Design review of a minibinder against an Actinomycetes cupin

The target is a cupin from Actinomycetes, or possibly one domain of it: MAETSGTGLPRILADTSVLAQTHDAAASGAVFRLTMDPRDLDANVIALPAGGTIEDHVGPDLDVLLHIVSGGGVLSTDGGDVRLSPGKLVWLPRRSRRAFAAGPDGLSYLSVHGRKPGLGLSQRPGP

The starting design is a 64-residue minibinder: MKRIYFSAWDARQLRRFYQFFVSTKNPALRAQYARMFRRALEALRSGDARELRDVIEQFLALMA

Folding the sequences together gives this model.
Amino acid sequence: MAETSGTGLPRILADTSVLAQTHDAAASGAVFRLTMDPRDLDANVIALPAGGTIEDHVGPDLDVLLHIVSGGGVLSTDGGDVRLSPGKLVWLPRRSRRAFAAGPDGLSYLSVHGRKPGLGLSQRPGP
Amino acid sequence: MKRIYFSAWDARQLRRFYQFFVSTKNPALRAQYARMFRRALEALRSGDARELRDVIEQFLALMA
């Protein structure tokens, strides 16, 4: 039967306009994450509810590209604040400081970067 | 009892997550982080490395 996922074939993974519309306003986080193996990229859709924030932090040792999908807000950087609105492409250099504050309509964006080191978690049988 | 092997890098990511959880003042965000953190604690207790990886990766996606 057609259990073959097509992981080796081009395919649609998601519709970001639908993800942005169906996101629960009370929840924030990754509403989509790229997960197939092997892959060279990580990509995530992040959604913040109205007034939601991602607190100030230093980003990974990888350059990150954002595409703003819906809503709006403010990106705070060492170079100042940047107003976010749908359609914007945003460059986040590796190890740059940033914080996000969603506006009254929330904020969602696609985040893409090279693949980070994988987690080394594993299970072992107990004694 | 199953155990989960942690690298130093793995442990740092979980500590970063905890620090964001305890420091955030937004109630909705705190509630979400609390749910994620409870998932992480249950995964640790049950030795479920896949579930723990999923929670940490969700945090890392948020912090990209």

The structures here are computed, and every effect on binding is likewise a prediction, not a measurement.

The site has two parts. The target's C-terminal segment, Lys116 to Pro127, pairs with the binder's only strand and sets Leu119 and Leu121 against the binder's first and third helices. The body of the cupin offers nonpolar Ile46, Leu48 and Ile54, along with polar Arg33, Asn44, Glu55 and His57. Each mutant is made from and compared with the baseline, the best design up to that point.

The first mutant combines R3K and D48N, and binding-wise it is predicted to be about unchanged. Arg3, on the binder's strand, pairs its backbone with target Arg124 and rests on target Pro127, while the binder's loop residue Asp48 grazes target Gln123. Neither replacement holds a steady contact, which suggests these interactions add little. The baseline stays.

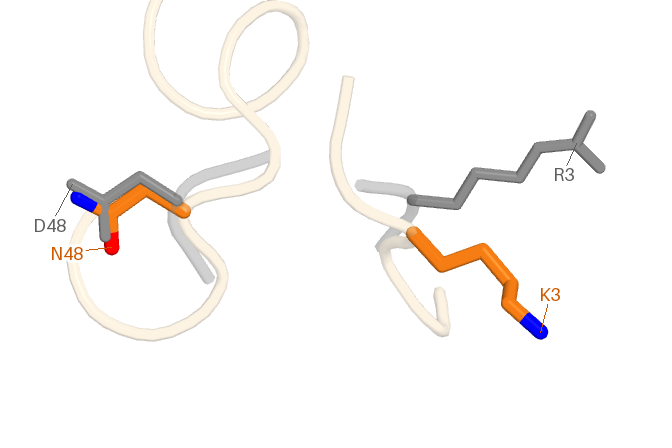
R3K and D48N, with the old binder overlaid on the new pose, show old side chains in gray and new in orange; target residues, blue elsewhere, are too distant to draw. In every panel, a dashed line is a polar contact in that particular model; the text goes by what most predictions agree on, which may be fewer bonds.

In the L29M mutant, the binder's modeled hold on the target is stronger. Leu29, in the binder's second helix, only brushes target Thr53, whereas methionine lies against target Leu48, Pro49, Gly52 and Thr53. Its longer, unbranched side chain probably reaches a surface that leucine cannot. L29M enters the baseline.

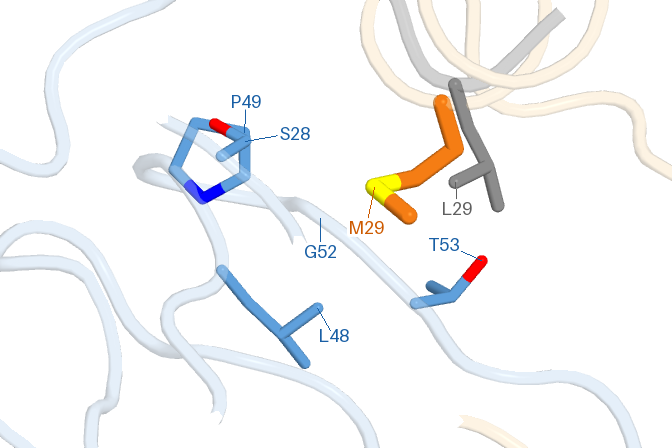
L29M with target Ser28, Leu48, Pro49, Gly52 and Thr53.

The D10K and E57F mutant is expected to lose a great deal of affinity. In the baseline, binder Asp10 in the first helix touches target Leu121, and binder Glu57 in the third forms a salt bridge with target Arg33. The mutant cannot be placed reliably, so its contacts are unknown. Losing the bridge or reversing the charge at position 10 could each be costly, and both edits are dropped.

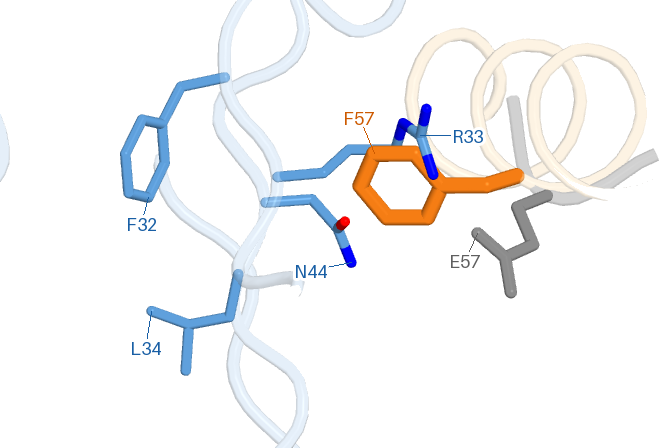
E57F, overlaid on the earlier design's pose, with target Phe32, Arg33, Leu34 and Asn44.

Binding-wise, the Q58F and L62F mutant is predicted to be impaired. On the binder's third helix, residue 58 leaves target Arg33 for Gly29 and Ala30, while residue 62 keeps target Gly29 and Ile46 and adds Leu48 and Ile54. Two rings a turn apart may be too bulky here, although the contacts do not single out either one. Neither is kept.

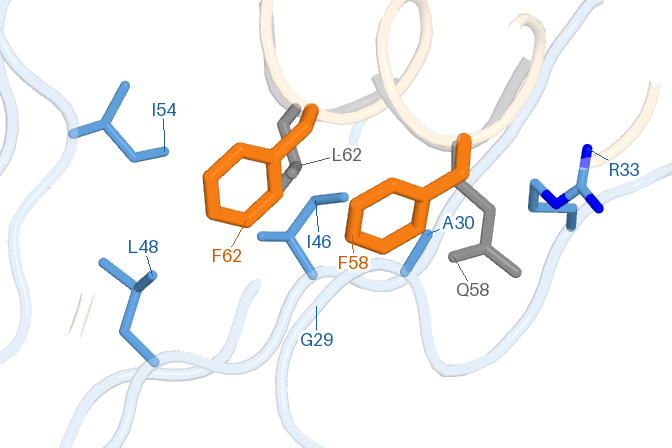
Q58F and L62F with target Gly29, Ala30, Arg33, Ile46, Leu48 and Ile54.

With R53Q and A64F, the binder's computed hold is weaker. Gln53, in the binder's third helix, still touches target Leu119 but lacks arginine's hydrogen bond to its backbone. The binder's terminal Phe64 keeps a backbone hydrogen bond to target Arg98 and gains target Pro60, Val64, His113 and Lys116. The lost bond or the ring's bulk may outweigh that packing, and the baseline stands.

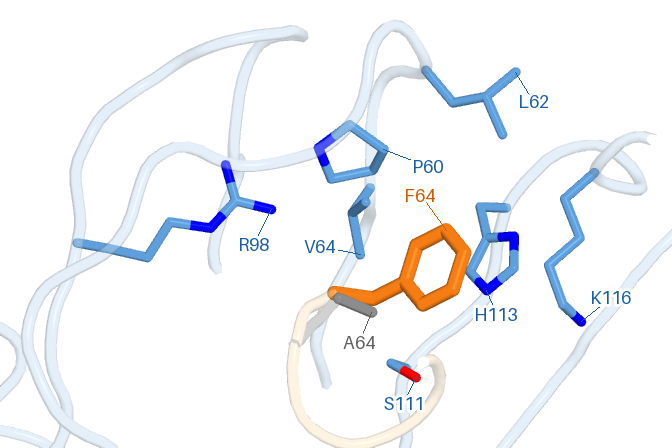
A64F with target Pro60, Val64, Arg98, His113 and Lys116.

The A61E and L62N mutant is predicted to lose much of its affinity. Binder Ala61 sits against target Asn44. Glutamate there adds hydrogen bonds to target Asn44 and His113 and a salt bridge to Lys116, but also approaches the like-charged target Asp42. Binder Asn62 only skims target Gly29 and Ile46, where leucine packs. Repulsion and the cost of burying polar groups plausibly exceed the gains, and the pair is discarded.

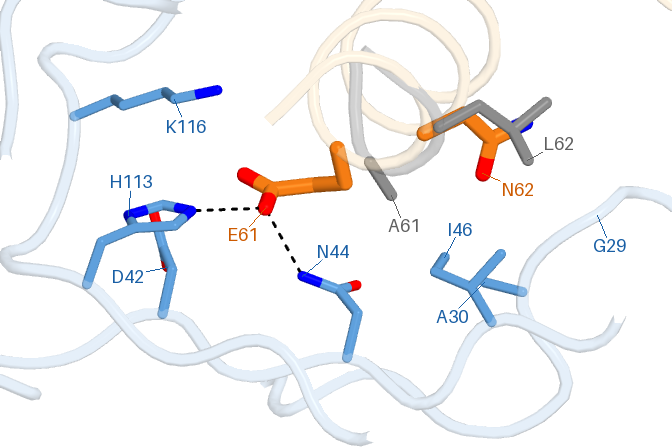
A61E and L62N with target Gly29, Asp42, Asn44, Ile46, His113 and Lys116.

For the A64L mutant, modeled binding is essentially unchanged. Leucine retains alanine's backbone bond to target Arg98 and reaches target Pro60, Val64 and His113. Extra nonpolar contact at the binder's tip seems to bring little, so Ala64 stays.

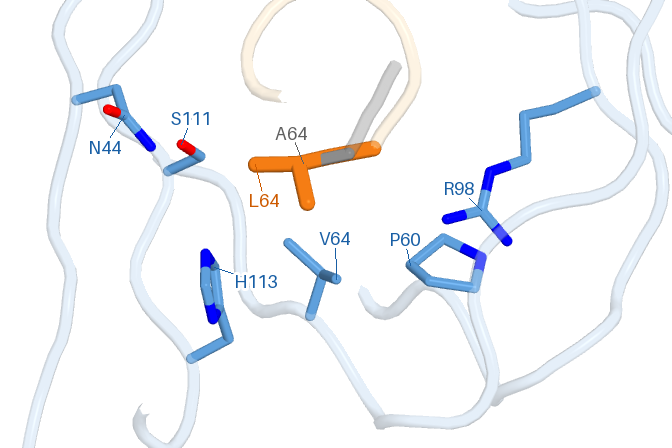
A64L with target Pro60, Val64, Arg98 and His113.

In the D10S and R16K mutant, the predicted hold is about the same. Binder residue 10 trades packing against target Leu121 for a hydrogen bond to the backbone of target Gly120, which also pairs with binder Ser7. Further along the first helix, binder residue 16 loses a faint contact with target Val58. These exchanges appear to balance, and neither edit is adopted.

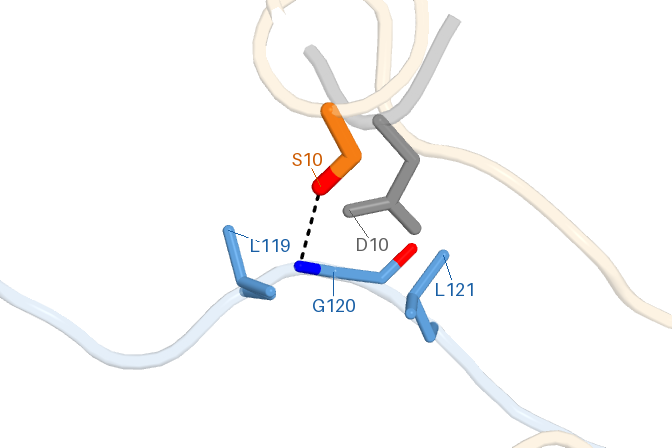
D10S with target Leu119, Gly120 and Leu121.

The D10A and A49V mutant is expected to gain affinity. In the binder's third helix, Ala49 hardly reaches target Ser122, but valine covers target Leu121, Ser122 and Gln123. Binder residue 10 shifts from target Leu121 to Leu119, and binder Ser7 gains hydrogen bonds to the target backbone at Leu119 and Gly120. Removing a charge beside the leucines and adding nonpolar bulk may both help seat this segment. The edits join the baseline together.

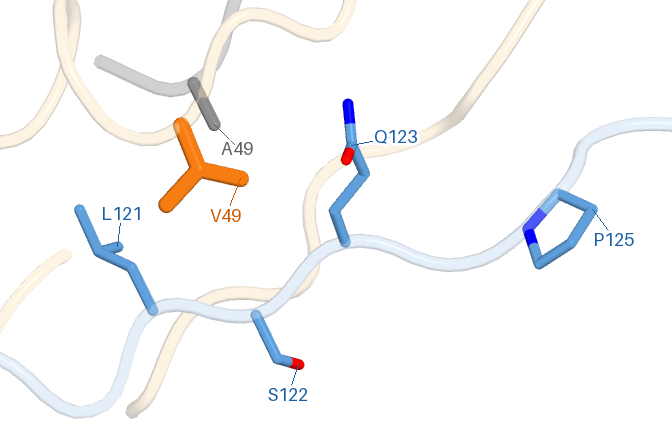
A49V with target Leu121, Ser122, Gln123 and Pro125.

Binding-wise, the Y5E and M29F mutant is predicted to be severely impaired. On the binder's strand, Glu5 keeps tyrosine's contacts with target Ser122 and Arg124 and adds a salt bridge to the latter. Binder Phe29 stays on target Leu48 and Pro49 but exchanges Gly52 for Ser28 and Thr53, and binder Ser7 loses target Gly120. A rigid ring may fit less well than methionine, but the contacts do not account for so large a drop. Both edits are rejected.

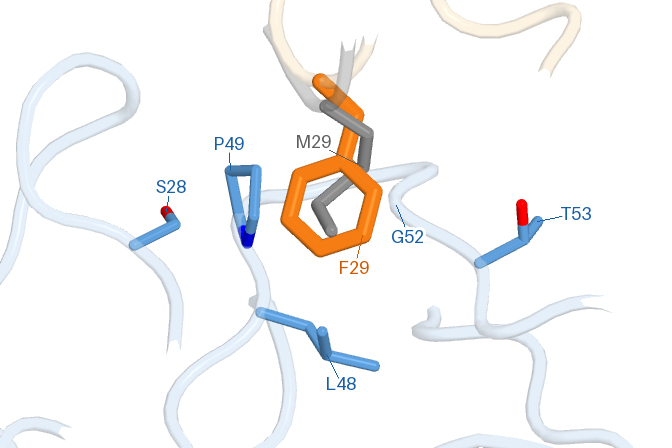
M29F with target Ser28, Leu48, Pro49, Gly52 and Thr53.

In the M29K mutant, the binder's modeled hold is weaker. Lysine touches target Thr53 and hydrogen-bonds to its backbone, but gives up methionine's packing against target Leu48, Pro49 and Gly52. The bond from binder Asn26 to target Gly51 also goes. This patch seems to need nonpolar character as well as reach, and Met29 remains.

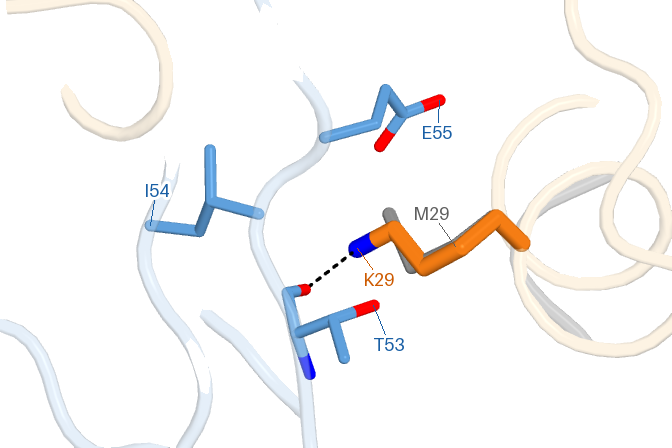
M29K, with the old binder overlaid on the new pose, beside target Thr53, Ile54 and Glu55.

The R3G mutant is expected to keep roughly the baseline's affinity. Glycine makes the same backbone hydrogen bond to target Arg124 as arginine, so the side chain looks dispensable at this strand position. The edit is not carried forward.

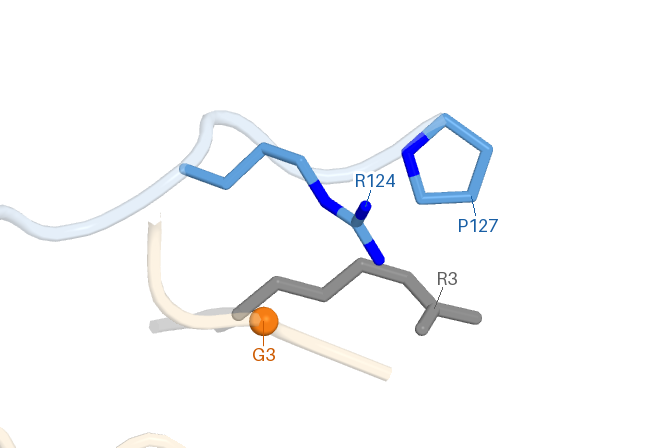
R3G with target Arg124 and Pro127.

Computed binding for the L62H mutant is about unchanged. Binder Leu62 contacts target Gly29, Ile46 and Ile54, and histidine retains only Ile54. Several contacts lapse elsewhere, while binder Thr24 and Lys25 engage target Glu55, perhaps in compensation. The baseline keeps leucine.

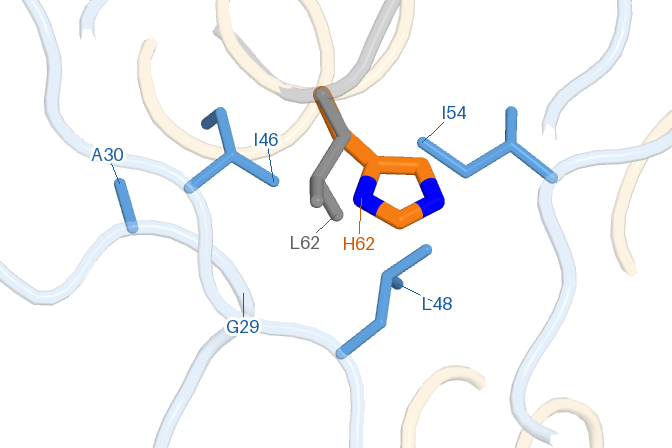
L62H with target Gly29, Ala30, Ile46, Leu48 and Ile54.

With A10V, the predicted hold stays level. Valine adds target Leu121 to alanine's contact with target Leu119, but binder Ser7 loses its bonds to the neighboring target backbone. One change may offset the other, and Ala10 is retained.

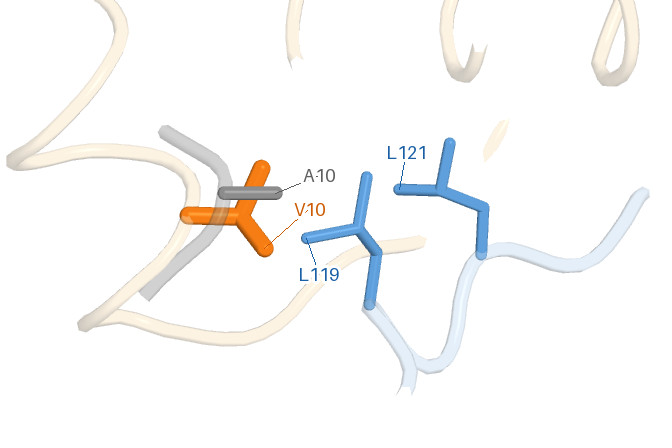
A10V with target Leu119 and Leu121.

The D48N and A61M mutant is predicted to suffer a large loss of affinity. Binder residue 48 gives up its slight contact with target Gln123. Binder residue 61 spreads from target Asn44 onto Ala30 and Arg33 as well, and binder Leu60 leaves target Lys116. Since D48N is tolerated alongside R3K, crowding by methionine is the likelier cause, though no mutant isolates it. Neither edit is kept.

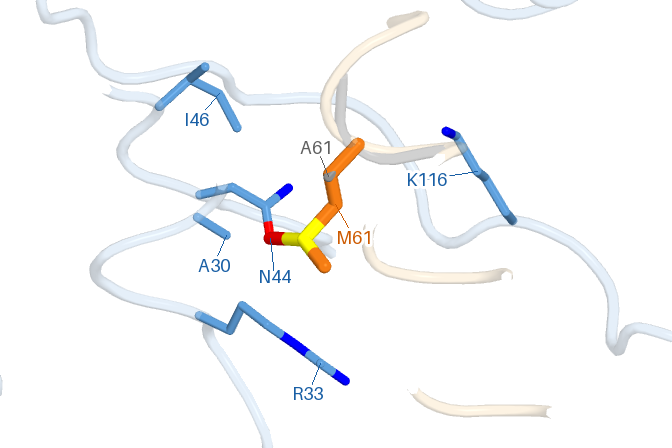
A61M with target Ala30, Arg33, Asn44, Ile46 and Lys116.

Binding-wise, the N26D mutant is modeled as much the same. Asn26, in a binder loop, hydrogen-bonds to the backbone of target Gly51, whereas aspartate merely brushes target Gly51, Gly52 and Thr53. That bond appears to matter little, and the baseline does not move.

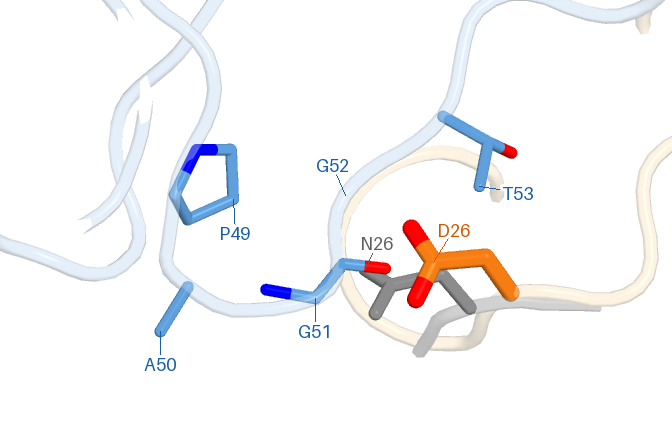
N26D with target Pro49, Ala50, Gly51, Gly52 and Thr53.

In the L62Y mutant, the computed hold is effectively unchanged. Tyrosine meets target Gly29, Ile46 and Ile54 just as leucine does. An aromatic ring can evidently fit here, which cautions against blaming L62F alone for the earlier loss. Leu62 stays.

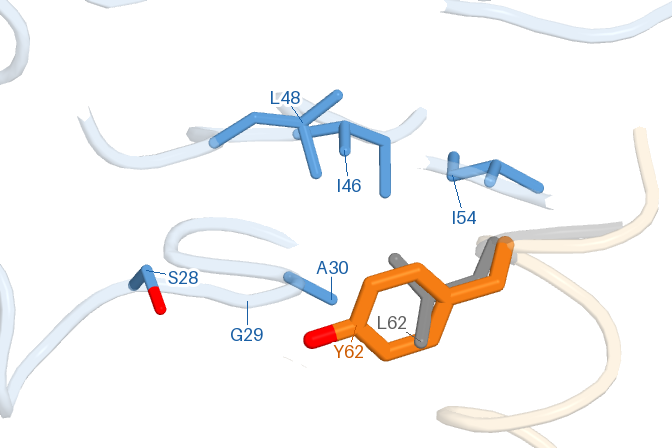
L62Y with target Gly29, Ile46, Leu48 and Ile54.

The S23K and M63I mutant is expected to retain about the same affinity. At the end of the binder's first helix, lysine forfeits serine's hydrogen bond to target Glu55. Binder Ile63 preserves methionine's packing and backbone bond with target His57, so that contact seems to accept either shape. Neither edit is adopted.

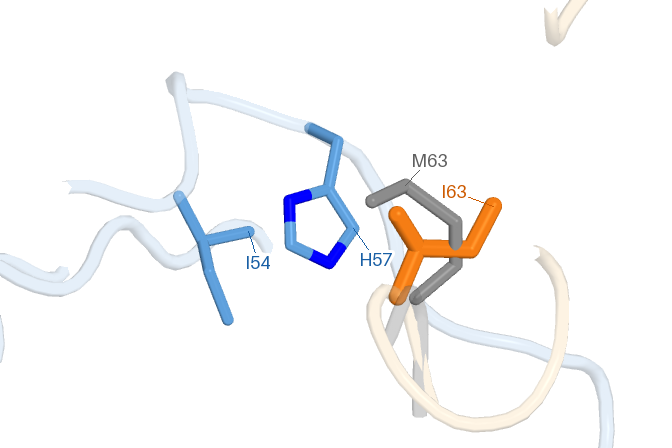
M63I with target Ile54 and His57.

Binding-wise, the S7D and Q58S mutant is predicted to be improved. In the loop after the binder's strand, Asp7 keeps the backbone pairing with target Gly120, and its side chain bonds to the backbone of that glycine where serine's bonds to target Leu119. Binder Ser58 replaces glutamine's packing against target Arg33 with a hydrogen bond. Binder Trp9 and Gln13 also gain contact with target Pro117 and Leu119, respectively. Better-placed polar groups at either position could explain the gain, and both edits are kept.

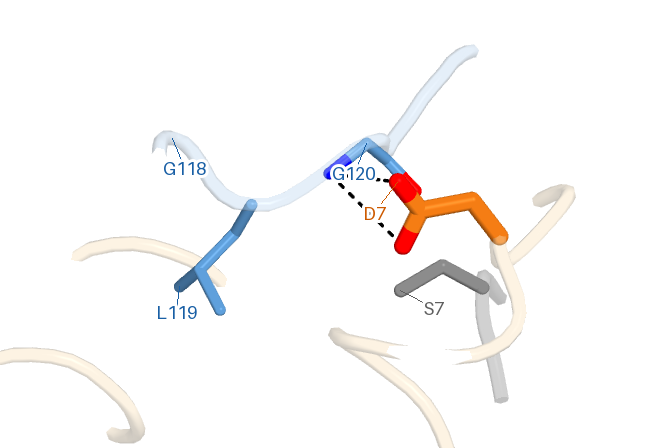
S7D with target Gly118, Leu119 and Gly120.

The best design overall carries S7D, D10A, L29M, A49V and Q58S. It is predicted to bind far better than the start, and its interface is modeled with confidence.

Its sequence is: MKRIYFDAWAARQLRRFYQFFVSTKNPAMRAQYARMFRRALEALRSGDVRELRDVIESFLALMA

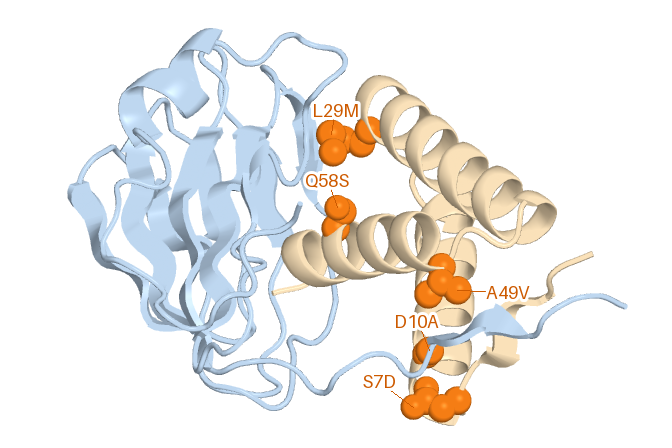
The final complex, with the target pale blue, the binder pale orange and side chains that differ from the start as orange spheres.

The predictions favor a binder that holds both the target's C-terminal segment and the cupin body. Along the segment, binder positions 1, 3, 5 and 7 supply backbone hydrogen bonds, while binder Phe6, Trp9, Ala10, Val49, Leu52 and Ile56 surround target Leu119 and Leu121. A small nonpolar residue at 10 with valine at 49 is favored, as is aspartate at 7 with serine at 58, though each gain belongs to the pair.

On the cupin body, the clearest preference is for a long, flexible, nonpolar side chain at binder position 29, where methionine outperforms leucine and lysine. The favored design also offers acidic and small polar residues near target Arg33, at binder positions 54, 57 and 58, and keeps Tyr5, Arg53 and a small Ala61. Binder positions 3, 26, 62 and 64 each accept at least one substitution without predicted benefit.

The predictions argue against lysine at binder position 29 and, on the less certain evidence of paired edits, against large or acidic residues at 61 and the combinations D10K with E57F, Y5E with M29F, Q58F with L62F, and R53Q with A64F. Added packing or a new salt bridge is not enough by itself to signal better predicted binding at this site.